The target is a SixA-family phosphatase from Microbacterium, and the sequence shown may be a single domain of it. Enzymes of this family remove phosphate from histidine side chains.

Target sequence: MIRLTIARHAKSDWSDGALSDHDRPLNRRGERDAPLMAARLTEADVHPAVLLSSTAVRALTTARVFGDALGLPVDARQDLYGASADELLSAATSSGADDVMIVAHDPGMTDLAGRLSRGRIDRMPTCAIATFAWETDDWTLVDAIEPASWDHLTPR

The site is a pocket and its rim. R8, H9, R58 and H105 lie close together, with K11, R24 and R123 nearby. D106, P107 and D111 form one edge, W14 and D21 another, and Y81, G82, A83, S84 and E87 a third. The binder is a 93-residue helical miniprotein that sets its third helix across this surface, with support from its first helix and its C-terminal tail.

Starting binder sequence: MSAVKELRKVIKELGEAVKNGDDKEVDKVFKKFKKAIKKAKKQKFSDDEKDDIQDLFPYLKVIKEKNEKKFKKFVKIMAEVIASGGGDSSFPF

Folding the sequences together gives this model.
């Protein structure tokens, strides 16, 4: 069984105009939402083998909160900064694991979630998590077949 | 079409034009982007819409690899949209 868990980073702070986009930290809401959603991961019995993240500070900070809750190191990947839906899926398929979690950005996250849910998820707000499971061991089939189950968790 | 949805569409078109190496199409889509930005500057954005605008910045990395001058123009214009927040003076980005 293949499982993919995708999450959009928590809400960032824009108050420091001198920072590049890549380096913007979480704001106070993002700092509160990340641990709340981490608790929901453990309540939902989400146990990925691999946790990937964009290198952006807001994504990596979110992923580290999730990693602490899941007992996993975070594999920070620059190619996940601004990754498209196809690039997100490719990172999962090339990870070497059958149960993968990725923390990254929109529009790729909303696009991928919408695609895999067959249009039922229309938006991934910040810190949202979507989980998909397929009755197959073949990553090349996940785009072609409907998931056996999926769930969509949002901070609100 | 909302201003945020239009910005997302144009940024995706621009990414494809850059990946294809089609400089003429890049210039054409850049004009569409400037028009979409003018529309966006006239709107008030919800917190969710501000977040969605923010996440268009990482997608611009494709432009940087092929055309750093246009990348810098995009970043500057996007920052101005976020700063204006559709008239929301409390919008930090």
């Amino acid at each position: 069984m293949i499982r993919l868990t995708i999450a959009r980073h928590a809400k960032s702070d824009w108050s420091d105009g001198a920072l590049s986009d890549h380096d913007r930290p979480l704001n106070r809401r993002g700092e509160r939402d990340a641990p709340l959603m981490a608790a929901r991961l453990t309540e939902a019995d989400v146990h990925p083998a691999v946790l990937l993240s964009s290198t952006a500070v807001r994504a990596l900070t979110t992923a580290r909160v999730f990693g602490d809750a899941l007992g996993l190191p975070v594999d920070a990947r620059q190619d996940l900064y601004g990754a498209s839906a196809d690039e997100l899926l490719s990172a999962a398929t090339s990870s070497g694991a059958d149960d993968v979690m990725i923390v990254a950005h929109d529009p790729g996250m909303t696009d991928l979630a919408g695609r895999l849910s067959r249009g039922r998820i229309d938006r991934m707000p910040t810190c949202a998590i979507a989980t998909f499971a397929w009755e197959t061991d073949d990553w090349t089939l996940v785009d072609a077949i409907e998931p056996a189950s999926w769930d969509h968790l949002t901070p609100r | 079409m909302s201003a945020v949805k239009e910005l997302r569409k144009v940024i995706k078109e621009l990414g494809e034009a850059v990946k294809n190496g089609d400089d003429k199409e890049v210039d054409k889509v850049f004009k569409k982007f400037k028009k979409a930005i003018k529309k966006a500057k006239k709107q008030k954005f919800s917190d969710d819409e501000k977040d969605d605008i923010q996440d268009l910045f990482p997608y611009l990395k494709v432009i940087k690899e092929k055309n750093e001058k246009k990348f810098k123009k995009f970043v500057k214009i996007m920052a101005e949209v976020i700063a204006s927040g559709g008239g929301d003076s409390s919008f930090p980005f």

Structures and outcomes here are all computed; no experiment has tested any of them. Each design is compared with the baseline, meaning the best design so far, which at first is the starting binder.

The first design carries V62K + I63Q, two changes on helix 3. Neither V62 nor I63 has a steady contact with the target. If the binder is given V62K + I63Q, it will likely bind the target better, so both changes are carried forward. K62 now hydrogen-bonds to the backbone of D79 and packs on G82, A83 and E87, while Q63 still touches nothing steadily. The likely reason is that a long, charged side chain suits this polar rim better than valine, although the whole pose also shifts.

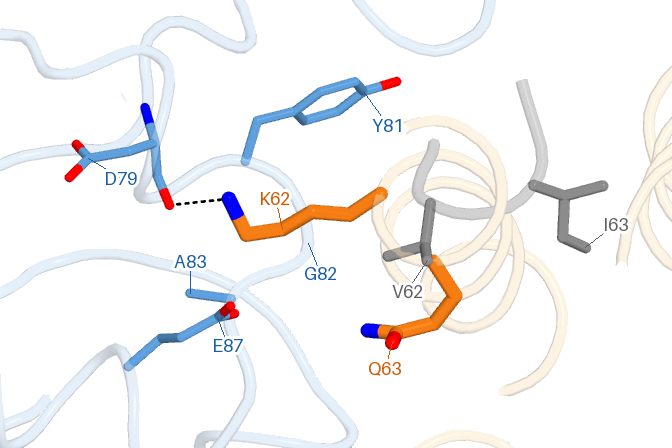
V62K + I63Q beside target residues D79, Y81, G82, A83 and E87, with the old side chains in gray, the new ones in orange and the target in blue. Throughout, dashed lines are the polar contacts of just the one model drawn; some don't hold up in repeat predictions, and the text doesn't count them.

The next design combines D55E + Y59L + F91Q. D55, on helix 3, forms salt bridges with the target's R8 and R58 and hydrogen bonds with H9, H105 and the backbone of D106. Y59, one turn along, packs on S84 and P107, and F91 in the tail has no steady contact. The D55E + Y59L + F91Q variant's predicted affinity sinks far below the baseline, which stays as it was. The model finds no placement it can trust, so there are no new contacts to read. Glutamate keeps the charge of D55 but is longer, which may not fit so crowded a spot; the three changes cannot be separated.

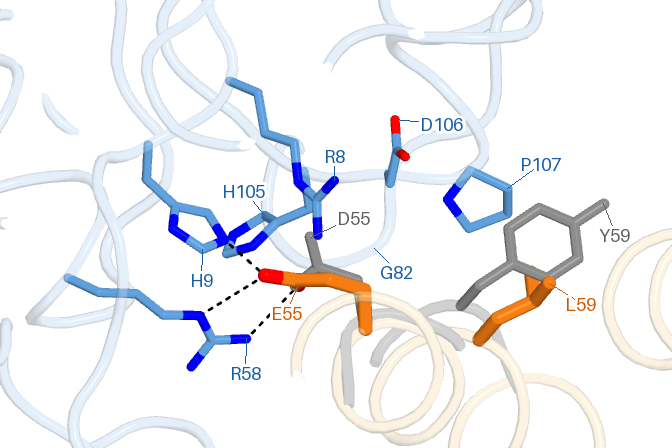
D55E and Y59L near target residues R8, H9, R58, G82, H105, D106 and P107.

R8F + D52E changes one residue on each of two helices. The binder's R8, on helix 1, forms salt bridges with D106 and D111 and packs on P107 and T110. D52, on helix 3, bridges the target's R8 and R123. Introducing R8F + D52E into the binder is predicted to decrease its affinity for the target, and the baseline stands. F8 still packs on D106 and P107 but has no charge to offer the two aspartates, and E52 keeps only R123. Lost charge pairing is the probable cause.

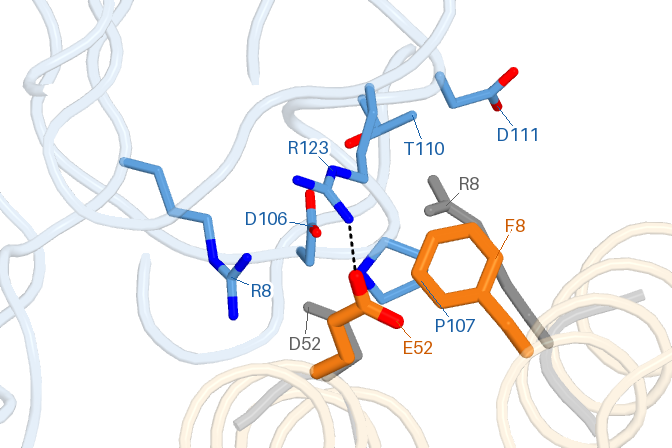
R8F and D52E near target residues R8, D106, P107, T110, D111 and R123.

L56S + K66S shortens two helix 3 side chains. L56 packs on P107, and K66 forms a salt bridge with E87. With L56S + K66S in place, the binder appears, in the model, to underperform the baseline, which is kept. S56 only grazes D106 and P107, S66 reaches nothing steadily, and the binder's R8 loses its hold on P107 and D111. Serine is probably too small to replace either side chain, though the pair cannot be split.

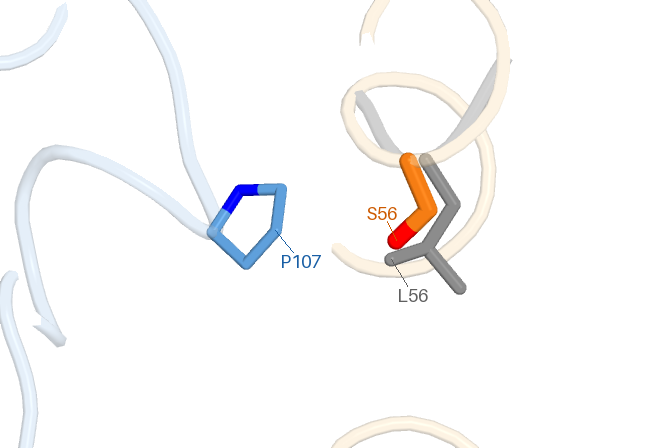
L56S near target residue P107.

D55F + K62A returns to the acidic D55, with its links to R8, H9, R58, H105 and D106, and to K62, which reaches D79, G82, A83 and E87. D55F + K62A in the binder, when compared with the baseline, produces much looser predicted binding, and neither change is kept. The interface is no longer modelled with confidence. Phenylalanine cannot pair with the target's arginines, which probably matters here, but K62A may contribute too.

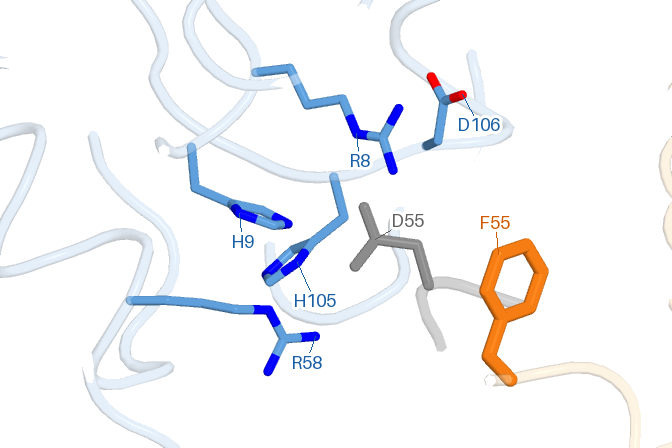
D55F, with the variant laid onto the earlier design's pose, near target residues R8, H9, R58, H105 and D106.

F57Y + K62N + K64L makes three changes along helix 3. F57 packs on D21, K62 makes the contacts just described, and K64 has no steady contact. The predicted outcome of F57Y + K62N + K64L is a gain in binding to the target, and this design becomes the baseline. Y57 still packs on D21, N62 hydrogen-bonds to the backbone of G82 and packs on it, and L64 touches nothing. Elsewhere Q63 gains a hydrogen bond to E87, while the binder's R8 gives up several contacts. This mixed tally does not explain the gain.

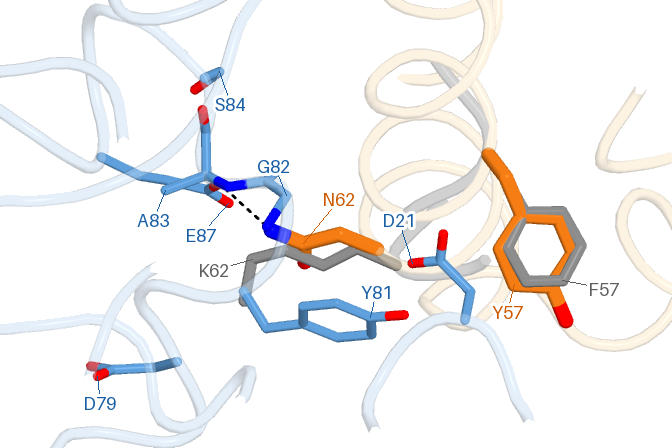
F57Y and K62N near target residues D21, D79, Y81, G82, A83, S84 and E87.

D52W + D55H replaces both acids that face the target's arginines: D52 bridges R8 and R123, and D55 bridges R8 and R58. If the binder is given D52W + D55H, it will likely bind the target far worse, and the baseline does not change. No reliable pose emerges. Two negative charges are gone from a strongly basic patch, which is the simplest explanation, though the shares of the two changes are unknown.

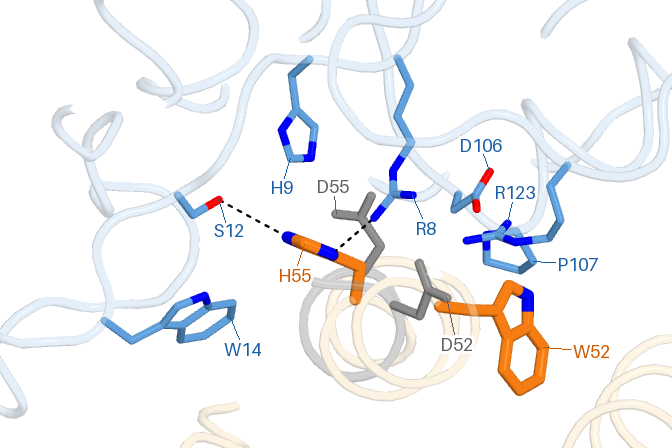
D52W and D55H near target residues R8, H9, S12, W14, D106, P107 and R123.

D52L + Q54Y + D55E changes three neighbors. D52 and D55 hold the arginines as before, and Q54 hydrogen-bonds to S12 and packs on W14 and R58. The D52L + Q54Y + D55E variant's affinity probably falls well below the baseline, so none of it is carried forward. This time the interface can be read. E55 keeps most of D55's contacts but loses the salt bridge with the target's R8, L52 merely brushes R8 and D106, and Y54 retains only W14. Leucine's lack of charge at 52 is a likely contributor.

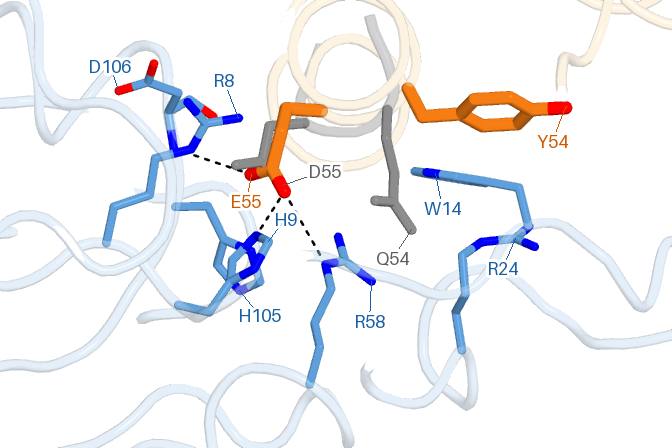
Q54Y and D55E near target residues R8, H9, W14, R24, R58, H105 and D106.

Q43A + Y59F pairs a loop change with one on helix 3. Q43 has no steady contact, and Y59 packs on S84 and P107. Introducing Q43A + Y59F into the binder is predicted to increase its affinity for the target, and both changes enter the baseline. F59 packs on the same two residues and A43 still touches nothing. The tyrosine hydroxyl has no recorded partner on the target, so losing that polar group may help, but Q43A could also play a part.

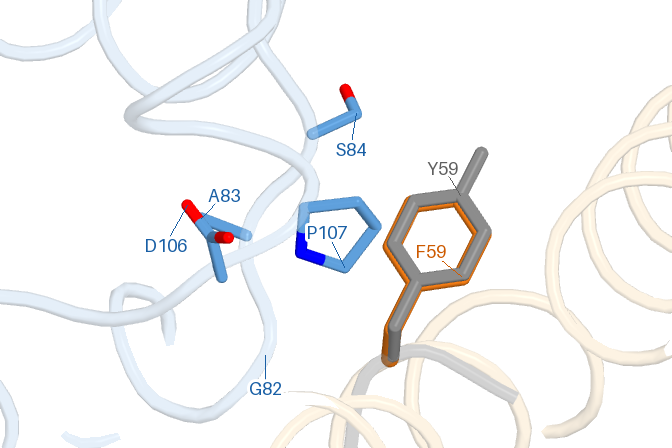
Y59F near target residues G82, A83, S84, D106 and P107.

N62K + S89D puts lysine back at 62. N62 hydrogen-bonds to E87 and the backbone of G82, while S89, in the tail, just grazes W14, S15 and G17. With N62K + S89D in place, the binder appears, by prediction, to underperform the baseline, which is retained. K62 packs on D79, G82, A83 and E87 and forms a salt bridge with E87, whereas D89 loses its light touch. Those contacts look richer at 62, so they do not explain the drop.

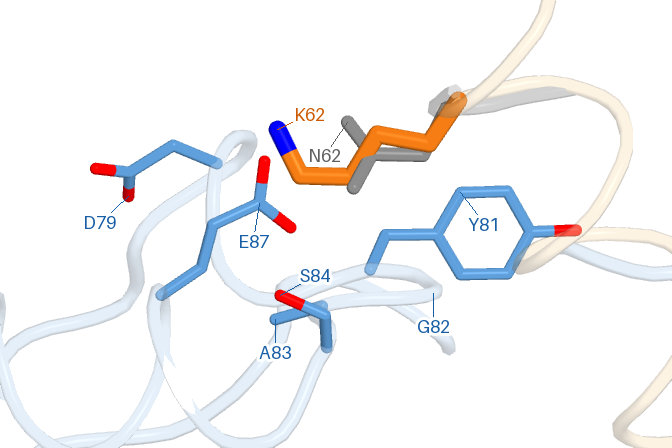
N62K near target residues D79, Y81, G82, A83, S84 and E87.

S2T + D52N + P58N changes S2, which has no steady contact, D52, which bridges the target's R8 and R123, and P58, which packs on Y81 and G82. S2T + D52N + P58N in the binder, when compared with the baseline, produces looser predicted binding and is set aside. N52 keeps a hydrogen bond to R8, and N58 gains one to D21 while still packing on Y81. Asparagine has no charge to offer the arginines, a probable cost that the new bond at 58 does not visibly offset.

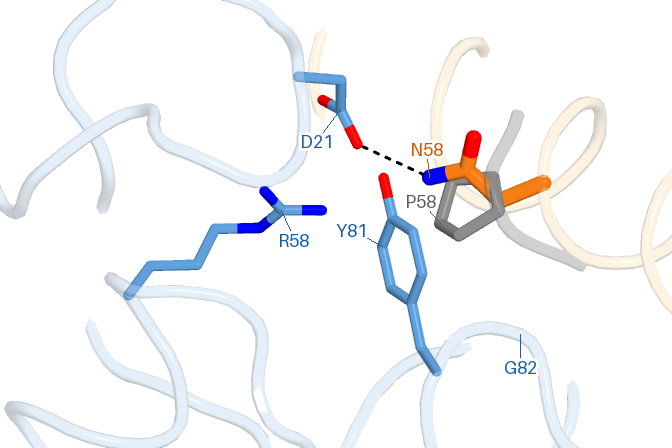
P58N near target residues D21, R58, Y81 and G82.

S2T + D52N leaves P58 alone and repeats the other two changes, at a position with no steady contact and at the acid between R8 and R123. The predicted outcome of S2T + D52N is a loss of binding to the target, and the baseline holds. N52 hydrogen-bonds to both arginines, so the partners remain while the salt bridges go. As T2 touches nothing, the missing charge at 52 is the likeliest cause.

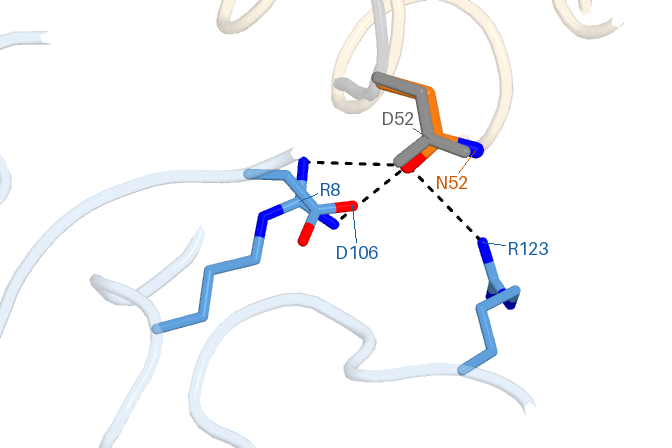
D52N near target residues R8, D106 and R123.

D51E + D52I alters adjacent acids. D51 forms a salt bridge with K11, packs on K11 and T126, and hydrogen-bonds to the target's R8 through its backbone; D52 bridges R8 and R123. If the binder is given D51E + D52I, it will likely bind the target far worse, and the baseline remains. E51 keeps K11 and adds R123 and T126, but I52 only packs on R123. An uncharged side chain between two arginines is the more plausible fault, though E51 is not cleared.

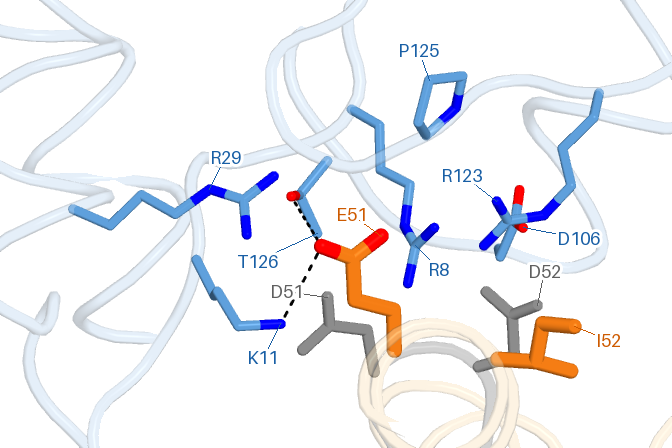
D51E and D52I near target residues R8, K11, R29, D106, R123, P125 and T126.

R8K + P58R changes the binder's R8, now in a salt bridge with D106, and P58, which packs on Y81 and G82. The R8K + P58R variant's predicted affinity stays about level with the baseline, which is kept. K8 loses D106 and ends up near the like-charged R123, while R58 packs on the same two residues as proline did. The pose shifts and contacts are traded elsewhere, so the contacts do not show what balances what.

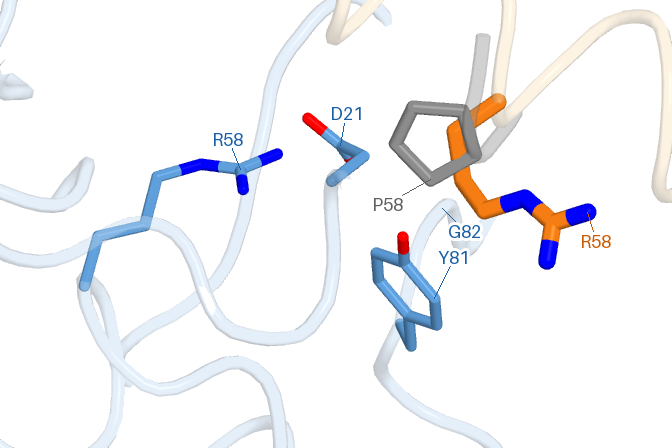
P58R near target residues D21, R58, Y81 and G82.

K12R + D47N changes K12, on helix 1, which packs on P107 and forms a salt bridge with D111, and D47, at the start of helix 3, which packs on K11. Introducing K12R + D47N into the binder is predicted to decrease its affinity for the target by a large margin, so neither is adopted. R12 keeps D111 but loses P107, and N47 barely meets K11. Contacts by Q54, K66 and P92 also disappear. Losing a negative charge near K11 may contribute, but so large a drop is not fully explained.

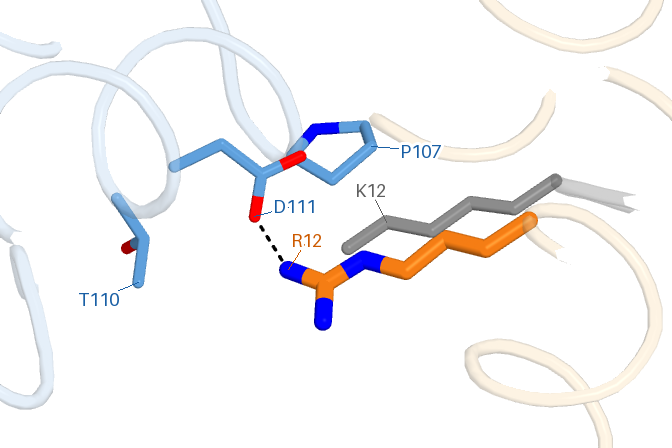
K12R near target residues P107, T110 and D111.

F59D + Q63M changes F59, which packs on S84 and P107, and Q63, which hydrogen-bonds to E87. With F59D + Q63M in place, the binder appears, in the model, to fall far short of the baseline, which stays. No dependable pose is left to inspect. A charged aspartate is a poor stand-in for an aromatic ring against proline, and methionine cannot replace the glutamine's hydrogen bond; either could be responsible.

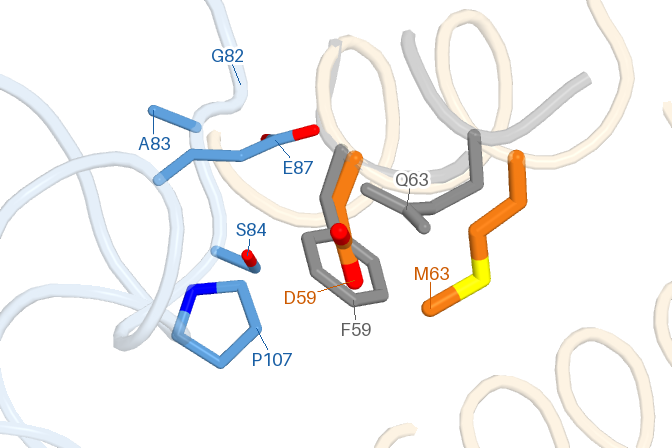
F59D and Q63M near target residues G82, A83, S84, E87 and P107.

D55P + F59M changes the acid that binds R8 and R58 along with the ring that packs on S84 and P107. D55P + F59M in the binder, when compared with the baseline, produces far looser predicted binding, and the baseline is unchanged. Again the model gives no placement to trust. Proline carries no charge for the arginines, a likely part of the loss, with the share of F59M unknown.

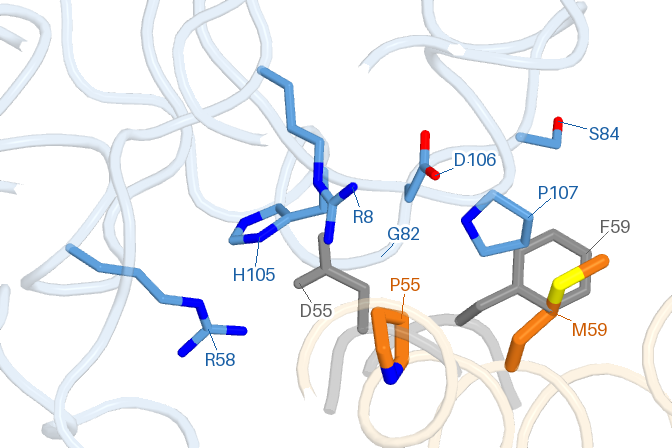
D55P and F59M near target residues R8, R58, G82, S84, H105, D106 and P107.

The overall best is therefore the design that gained Q43A + Y59F. Relative to the start it carries Q43A, F57Y, Y59F, V62N, I63Q and K64L, and it is predicted to bind far better, with a confidently modelled interface.

Final binder sequence: MSAVKELRKVIKELGEAVKNGDDKEVDKVFKKFKKAIKKAKKAKFSDDEKDDIQDLYPFLKNQLEKNEKKFKKFVKIMAEVIASGGGDSSFPF

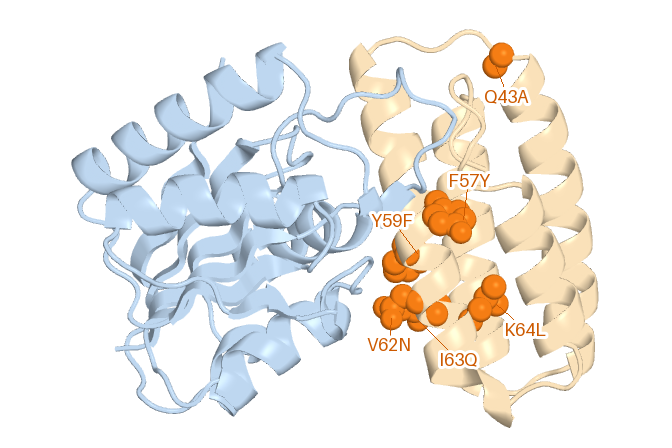
The whole final complex, with the target in pale blue, the binder in pale orange and the side chains that differ from the start as orange spheres.

What the predictions favor is, first, negative charge facing the target's basic pocket. D55 is the center of it: glutamate, phenylalanine, histidine and proline all come with large predicted losses, always alongside other changes. Keeping the charge with glutamate is not enough in either design that tries it, so aspartate's size seems to matter too. D52 also favors aspartate, and D52N, paired only with a change that touches nothing, is the clearest evidence that its charge counts. D51 and D48 add acids facing K11 and R123, though D48 is never changed.

Around the pocket, the needs differ. Position 59 favors an aromatic ring against S84 and P107, with phenylalanine the best choice seen; L56 adds greasy packing on P107. Near G82 and E87, polar side chains do well: N62, Q63 and K66, with lysine at 62 better than the original valine but apparently no improvement on asparagine. On helix 1, K12 meets D111 and P107, and a positive charge at 8 can meet D106, though R8K is tolerated alongside P58R.

The things to avoid are uncharged or bulky replacements at 52 and 55, an acid at 59, and small side chains at 56 and 66, remembering that most of these were tested in combination. A longer list of contacts is also no guarantee, as N62K shows.